Nanobody variants against a pancreatic secretory trypsin inhibitor-like protein

The surface covered by the binder comprises a short strand, part of a helix and neighbouring loops of the target, a pancreatic secretory trypsin inhibitor-like protein from Archosauria. All structures and effects on binding described here come from computational prediction, not laboratory measurement.

Target sequence: MKATVLFLLLSLALCCYQGNAETGGAAGRGTEATCGNYNLRKGCTKIFDPICGTDNLLYGNECLLCFQNLQRNTNVRIKNRGMC

Starting nanobody: QVQLVESGGGVVQPGRSLRLSCAASGSISSFENIGWYRQAPGKQRELVASIGTRYGITNYADSVKGRFTISRDNSKNTMYLQMNSLKPEDTAVYYCYALKLIDKVPTAGIYRVYWGQGTQVTVSS

Predicted starting complex, target first:
């Protein structure tokens, strides 16, 4: 258990901490949308069932959030269902 | 940047009336939908009334139909909620809101939401 072993343990802990902190701190935490349920090539309904995205925009429904992610190559998740 | 400021809340007895105002720092005619939500302690925020700006179509929660009336004065950038025949269950913080459409083509229904800070309405004897 010399300084070399302690240094390796600190390096592993820092790597895991840095990864966890960046993931938790940098990206919105939200819930991933269930986009496999939609045929996005045929478009979305106009039913108003709003979803607040982790980008703080209000999507008229979940299908629209999925559509925007596909069209813009983004990964907006669900911050909450309903109004922002 | 749009700011919304509510006013007109207070403490009133059941059966009385209040009129809430929501003043906007920008033009309210630039929004697609404007209206009021309320939140009672321990409950989720619920829609009270809304008005679409293009055709003036109003929507009301069932619990307030016939008692509450939403209106607007575009020249003052202000919207109003007239609340008549108030009941204890109307006790809540009332928030005005506005939706600005950000996706131009096609009409995608993606909006930026603006909220006021809220005004307390308390109905009790």
């Amino acid at each position: 258990m010399k300084a070399t072993v302690l240094f390796l343990l600190l390096s592993l802990a820092l790597c895991c901490y840095q990864g966890n902190a960046e993931t938790g701190g940098a990206a919105g935490r939200g819930t991933e949308a269930t986009c496999g349920n939609y045929n996005l090539r045929k478009g979305c309904t106009k039913i108003f069932d709003p979803i607040c995205g982790t980008d703080n925009l209000l999507y008229g429904n979940e299908c629209l959030l999925c559509f925007q992610n596909l069209q813009r190559n983004t990964n907006v998740r669900i911050k909450n269902r309903g109004m922002c | 940047q749009v700011q919304l400021v509510e006013s007109g809340g207070g403490v009133v007895q059941p059966g009385r009336s209040l009129r809430l105002s929501c003043a906007a720092s920008g033009s309210i005619s630039s929004f697609e939908n404007i209206g009021w939500y309320r939140q009672a302690p321990g409950k989720q925020r619920e829609l009270v009334a809304s008005i679409g700006t293009r055709y003036g179509i109003t929507n009301y929660a069932d619990s307030v139909k016939g008692r509450f009336t939403i209106s607007r004065d575009n020249s003052k950038n202000t919207m109003y909620l007239q609340m008549n025949s108030l009941k204890p269950e109307d006790t809540a913080v009332y928030y005005c809101y506005a939706l600005k459409l950000i996706d131009k083509v096609p009409t995608a229904g993606i909006y930026r939401v603006y909220w006021g800070q809220g005004t307390q309405v308390t109905v009790s004897s």

Residues are numbered sequentially along each chain, not by an antibody scheme. All changes are in the binder. Each variant is built on and compared with the reference, the best design so far.

1. Y97M/Y111D/V113D sends predicted affinity sharply down, and no reliable complex is modelled. In the reference, these CDR3 residues cover target Leu58 and Met83, and binder Tyr111 also forms a backbone hydrogen bond with Leu58. Placing aspartates against such nonpolar side chains is probably costly.

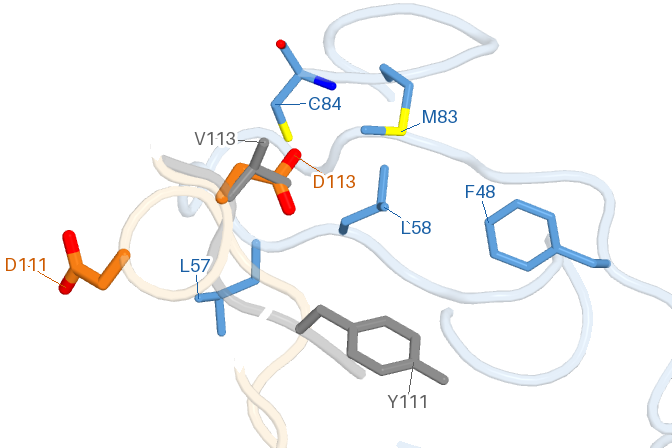
Y111D and V113D laid onto the reference pose near target Leu58, Met83 and Cys84, with old side chains gray, new ones orange and target residues blue. In every panel, a dashed line is a polar contact in that particular model; the description keeps to bonds found in a majority of the models.

2. N33R/I110V likely favors complex formation and becomes the reference. In CDR3, valine keeps isoleucine's contacts with target Leu57, Tyr59 and Gln68, while CDR1 position 33 has no steady contact before or after. The contacts do not explain the gain.

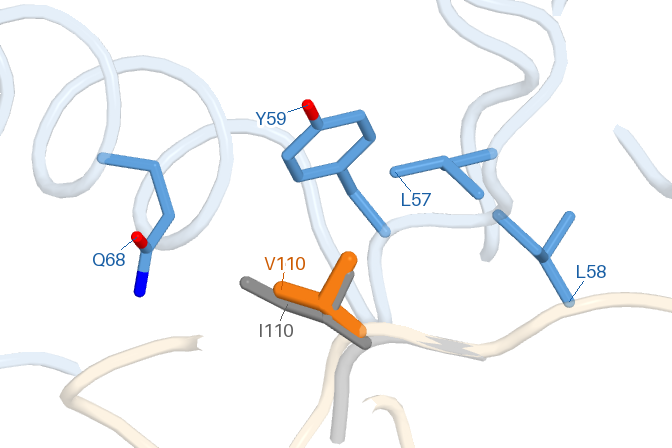
I110V beside target Leu57, Tyr59 and Gln68.

3. P106Y/V113L pushes predicted binding far downward. Binder Leu113 retains target Met83 and Cys84 but loses Leu58, suggesting that the longer side chain fits poorly. Binder Tyr106 meets target Gly43, whereas proline grazed Arg72, and a new hydrogen bond from binder Asp103 to target Gln68 does not rescue the variant.

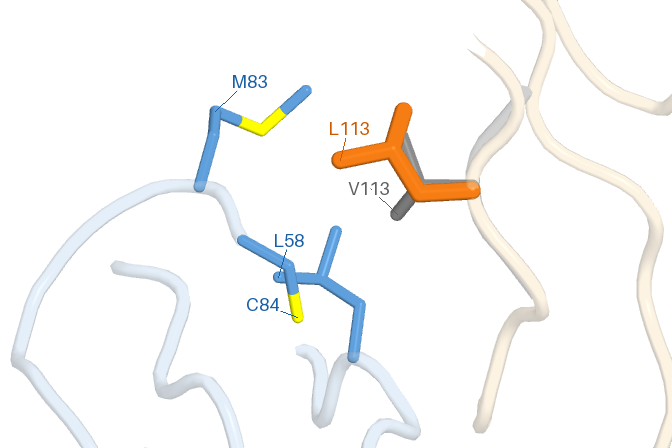
V113L beside target Leu58, Met83 and Cys84.

4. Next is V105A/Y111H/V113T, which is predicted to hurt binding badly and yields no dependable pose. Alanine shortens a CDR3 side chain that lay against target Gln68. Histidine and threonine bring polar groups to positions that covered target Leu58, a plausible mismatch.

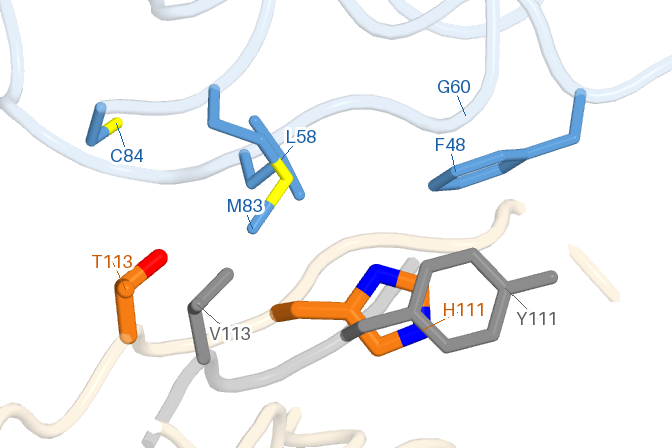
Y111H and V113T near target Leu58, Met83 and Cys84.

5. For L99F/I102F/T107S, predicted affinity is down. In CDR3, Phe99 adds target Phe48 to its contacts with Leu58 and Met83, and Phe102 stays on target Leu57. Binder Ser107 gives up threonine's contact with target Phe67, while the backbone of binder Ala108 gains a hydrogen bond to target Gln68. The added aromatic bulk brings no net benefit.

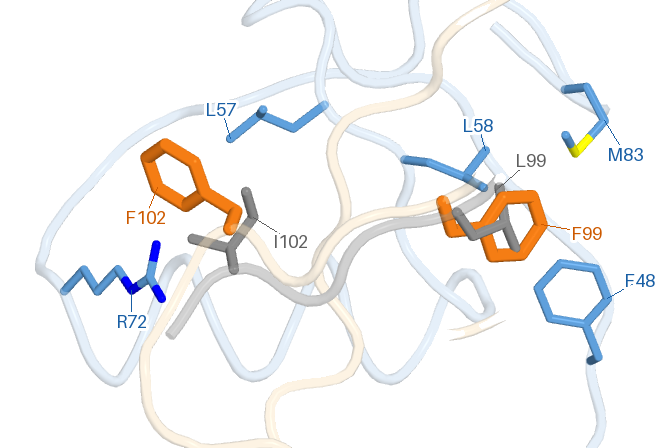
L99F and I102F near target Phe48, Leu57, Leu58 and Met83.

6. T58L/T107D/A108T likely favors complex formation and is carried forward. Binder Thr108 rests against Gln68 on the target helix, whereas alanine only brushed Leu64. That contact may help, but it is not isolated: binder Asp107 also loses target Phe67, and position 58 in CDR2 remains without a steady partner.

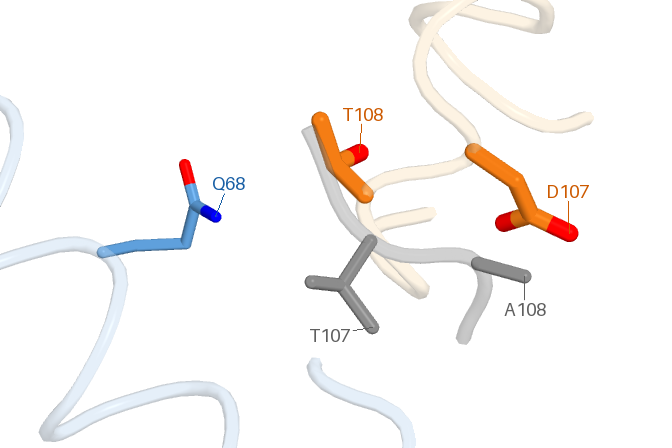
T107D and A108T near target Gln68, with the earlier binder laid onto the new pose.

7. I102G/R112L drives predicted binding far downward. Both original CDR3 side chains lie against target Leu57; glycine loses this contact and leucine scarcely keeps it. Uncovering Leu57 may outweigh the salt bridge gained between binder Asp103 and target Arg72.

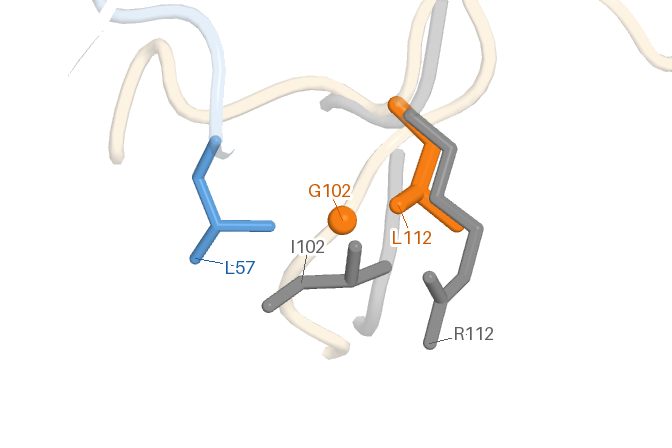
I102G and R112L near target Leu57, with the earlier binder laid onto the new pose.

8. Consider L99F/I102L/V110I, which is expected to hurt binding severely. All the changed positions keep their target partners, including Phe48, which binder Leu99 already reaches in this reference. The contacts leave the loss unexplained, although altered side-chain shapes could strain the fit.

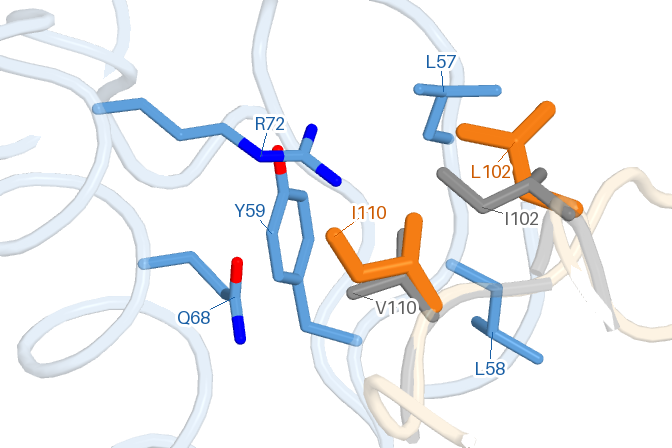
V110I and I102L near target Leu57, Tyr59 and Gln68.

9. With L99V/Y111R/R112K, computed affinity falls steeply and the binder cannot be placed with confidence. Valine shortens the side chain facing target Phe48, Leu58 and Met83, arginine puts a charge where a ring covered Leu58, and lysine alters a partner of Leu57. Poorer nonpolar packing is a possible cause.

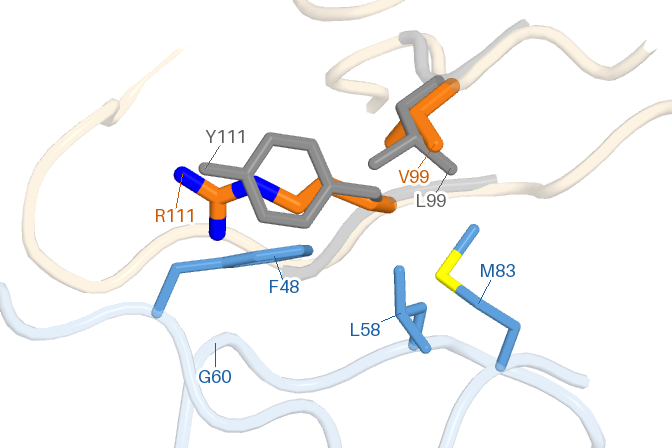
Y111R and L99V near target Phe48, Leu58 and Met83.

10. Y97I/I102L/G109Y likely disfavors complex formation. Binder Ile97 still touches target Met83, and binder Leu102 still touches target Leu57. Tyr109 in CDR3 preserves the backbone hydrogen bond to target Gly60 and adds Leu64. A side chain can evidently be accommodated there, and the contacts do not account for the decline.

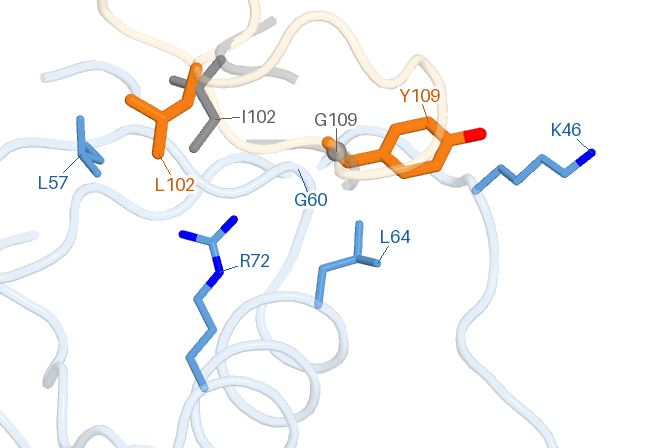
G109Y and I102L near target Leu57, Gly60 and Leu64.

11. Y97W/V110Q pushes modelled binding strongly downward. Binder Trp97 adds target Phe48, and binder Gln110 keeps valine's partners while hydrogen bonding to target Tyr59, but binder Val113 loses target Cys84. The bond may not repay the cost of placing an amide beside target Leu57, or the larger ring may displace its neighbours.

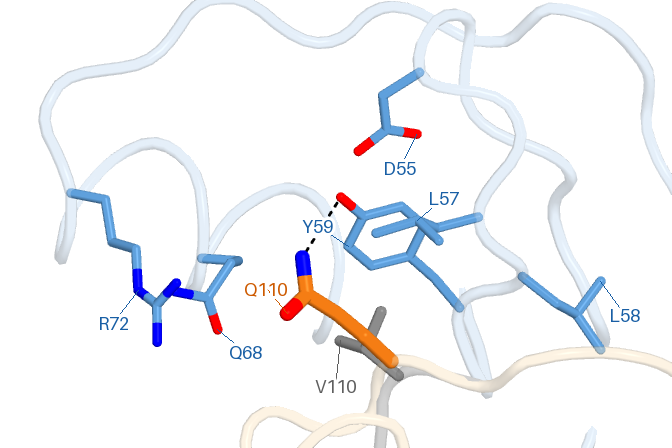
V110Q beside target Leu57, Tyr59 and Gln68.

12. Turning to L99A/T108S, the prediction is that it hurts binding. Binder Ala99 loses target Phe48, Leu58 and Met83, and binder Val113 slips off target Cys84. Binder Ser108 exchanges packing on target Gln68 for a hydrogen bond through its backbone. The gap left by leucine is the likelier cause.

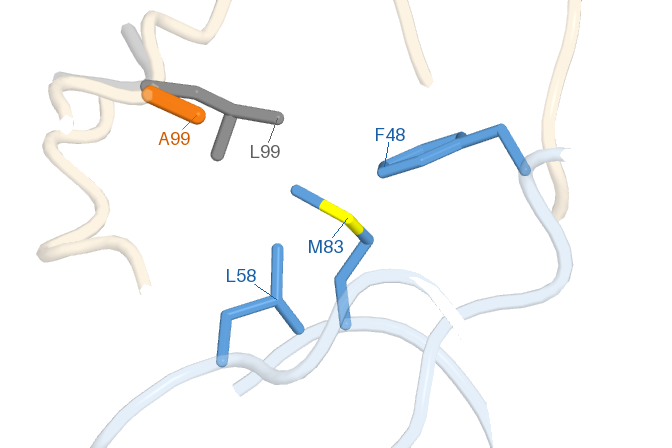
L99A near target Phe48, Leu58 and Met83.

13. For E32D/G52I/K104G/G109M, predicted affinity is up, and this variant becomes the reference. Binder Met109 keeps the backbone bond to target Gly60 and lays its flexible side chain against Lys46 and Leu64. The other changed positions, one in each CDR, make no steady contact. Binder Asp107 now reaches target Lys46, and framework Arg45 hydrogen bonds to the backbone of target Met83, although binder Val113 loses that methionine. The wider coverage may explain the gain, but no single change can be credited.

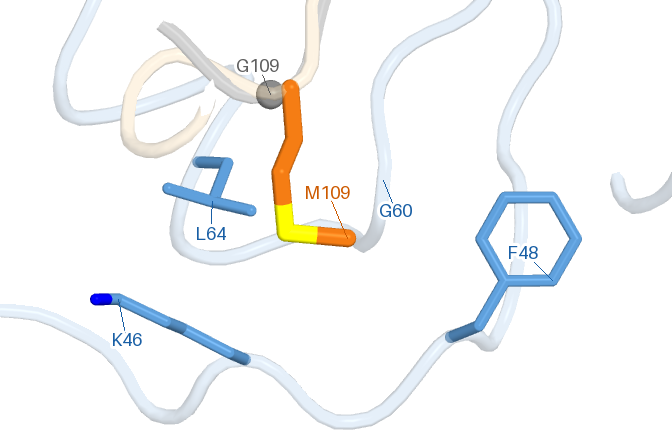
G109M beside target Lys46, Gly60 and Leu64.

14. R33F/I102A/T108K/Y111I likely disfavors complex formation strongly, and no credible pose emerges. In the reference, binder Arg33 now contacts target Phe48, while binder Thr108 only skims the helix. Shrinking binder residues 102 and 111 may uncover target Leu57 and Leu58 together.

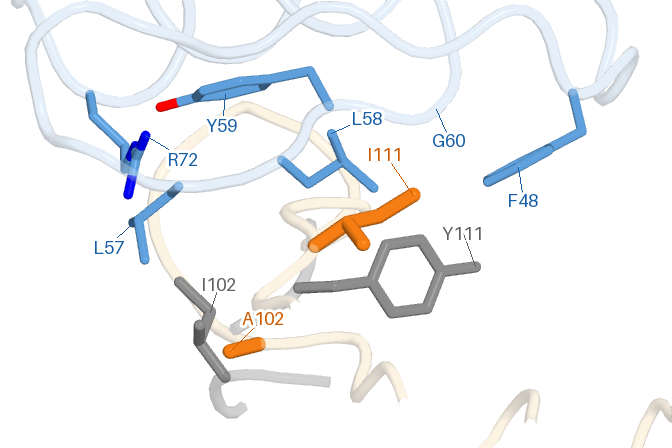
Y111I and I102A laid onto the reference pose near target Leu57 and Leu58.

15. D107H/V110T/Y111V/V113I pushes predicted binding far downward, again without a trustworthy pose. The changes remove the binder's acidic group near target Lys46, put a hydroxyl beside Leu57 and reshape the cover over Leu58. Any of these could contribute.

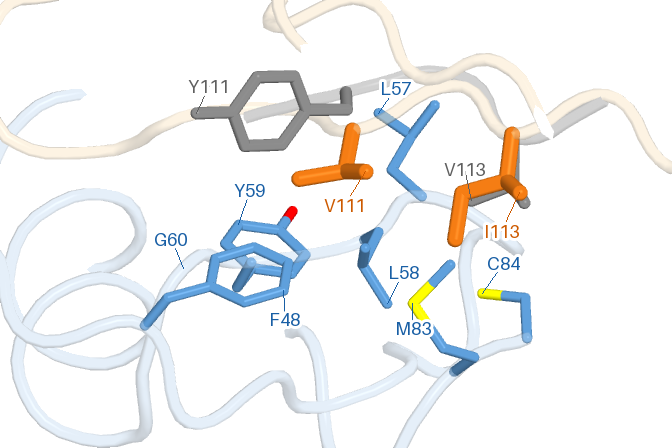
V113I and Y111V laid onto the reference pose near target Leu58, Met83 and Cys84.

16. Now take F31L/I102V/T108S, which leaves predicted binding about the same, so the reference stands. Binder Val102 still meets target Leu57, binder Ser108 skims the helix as threonine did, and CDR1 position 31 has no steady contact. Binder Arg45 and Arg112 lose their contacts with target Met83 and Leu57, respectively, suggesting that neither is indispensable.

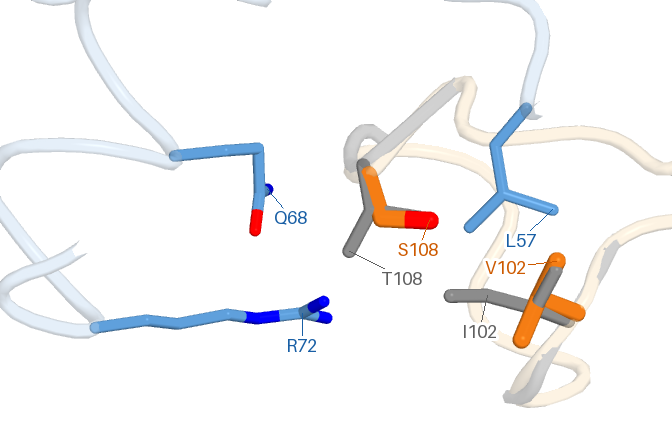
I102V and T108S near target Leu57, Gln68 and Arg72.

17. With R33K/L99M/V110A, predicted affinity is sharply down. Binder Ala110 no longer reaches target Gln68, and binder Lys33 hardly touches target Phe48. Binder Met99 and Val113 pick up target Met83, but the Arg45 hydrogen bond is lost, as is the packing of binder Asp107 and Met109 on target Lys46. The smaller side chain at 110 may let the loop shift.

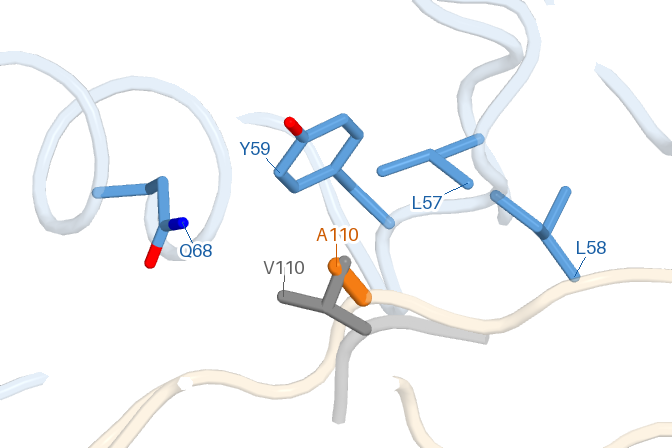
V110A near target Leu57, Tyr59 and Gln68.

18. Y97L/L99F/Y111W/R112L likely disfavors complex formation by a wide margin, with no convincing pose. The original CDR3 residues cover target Met83, Phe48, Leu58 and Leu57. Every replacement is hydrophobic, which suggests that this surface also demands the right shape.

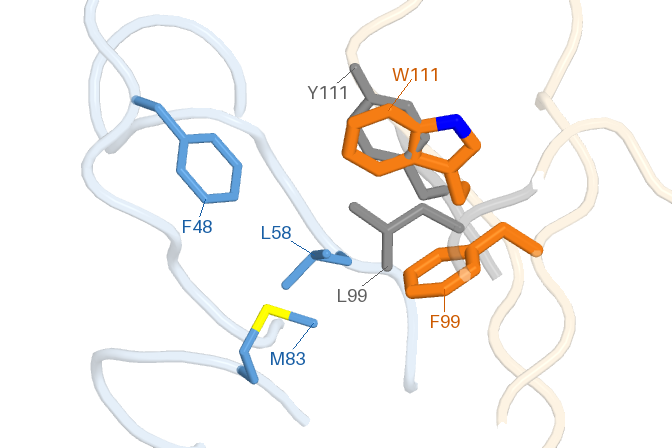
Y111W and L99F near target Phe48, Leu58 and Met83.

The best design is variant 13, which accumulates E32D/N33R/G52I/T58L/K104G/T107D/A108T/G109M/I110V. It has a confidently modelled interface and is predicted to bind far better than the starting nanobody.

Final nanobody: QVQLVESGGGVVQPGRSLRLSCAASGSISSFDRIGWYRQAPGKQRELVASIITRYGILNYADSVKGRFTISRDNSKNTMYLQMNSLKPEDTAVYYCYALKLIDGVPDTMVYRVYWGQGTQVTVSS

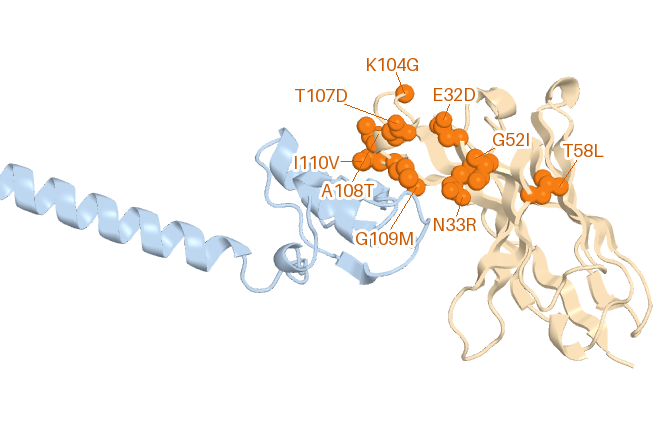
The final complex, with the target pale blue, the binder pale orange and side chains that differ from the start as orange spheres.

The predictions favor a CDR3 that hydrogen bonds through its backbone to target Leu58 and Gly60 and fits nonpolar side chains closely around that strand. Tyrosine at binder position 111 appears especially important: every variant replacing it loses a reliable pose, including those with histidine or tryptophan, although it is never changed alone.

Around target Phe48, Leu58, Met83 and Cys84, the favored binder residues are Tyr97, Leu99 and Val113, supported by framework Tyr37 and Trp115. Around target Leu57, the predictions favor a branched aliphatic residue at binder position 102, either isoleucine or valine, with valine at 110 and arginine retained at 112. At the edges, the best design sets Met109 against target Lys46 and Leu64, Asp107 beside Lys46, and Arg33 against Phe48.

The predictions disfavor variants that put polar or charged groups at binder positions 110, 111 or 113, trim 99, 102 or 110 to alanine or glycine, or add aromatic bulk at 97, 99 or 102. Because the changes come in groups, these preferences are inferences. Extra contacts and hydrogen bonds do not reliably improve predicted binding when the packing around target Leu57 and Leu58 is also altered.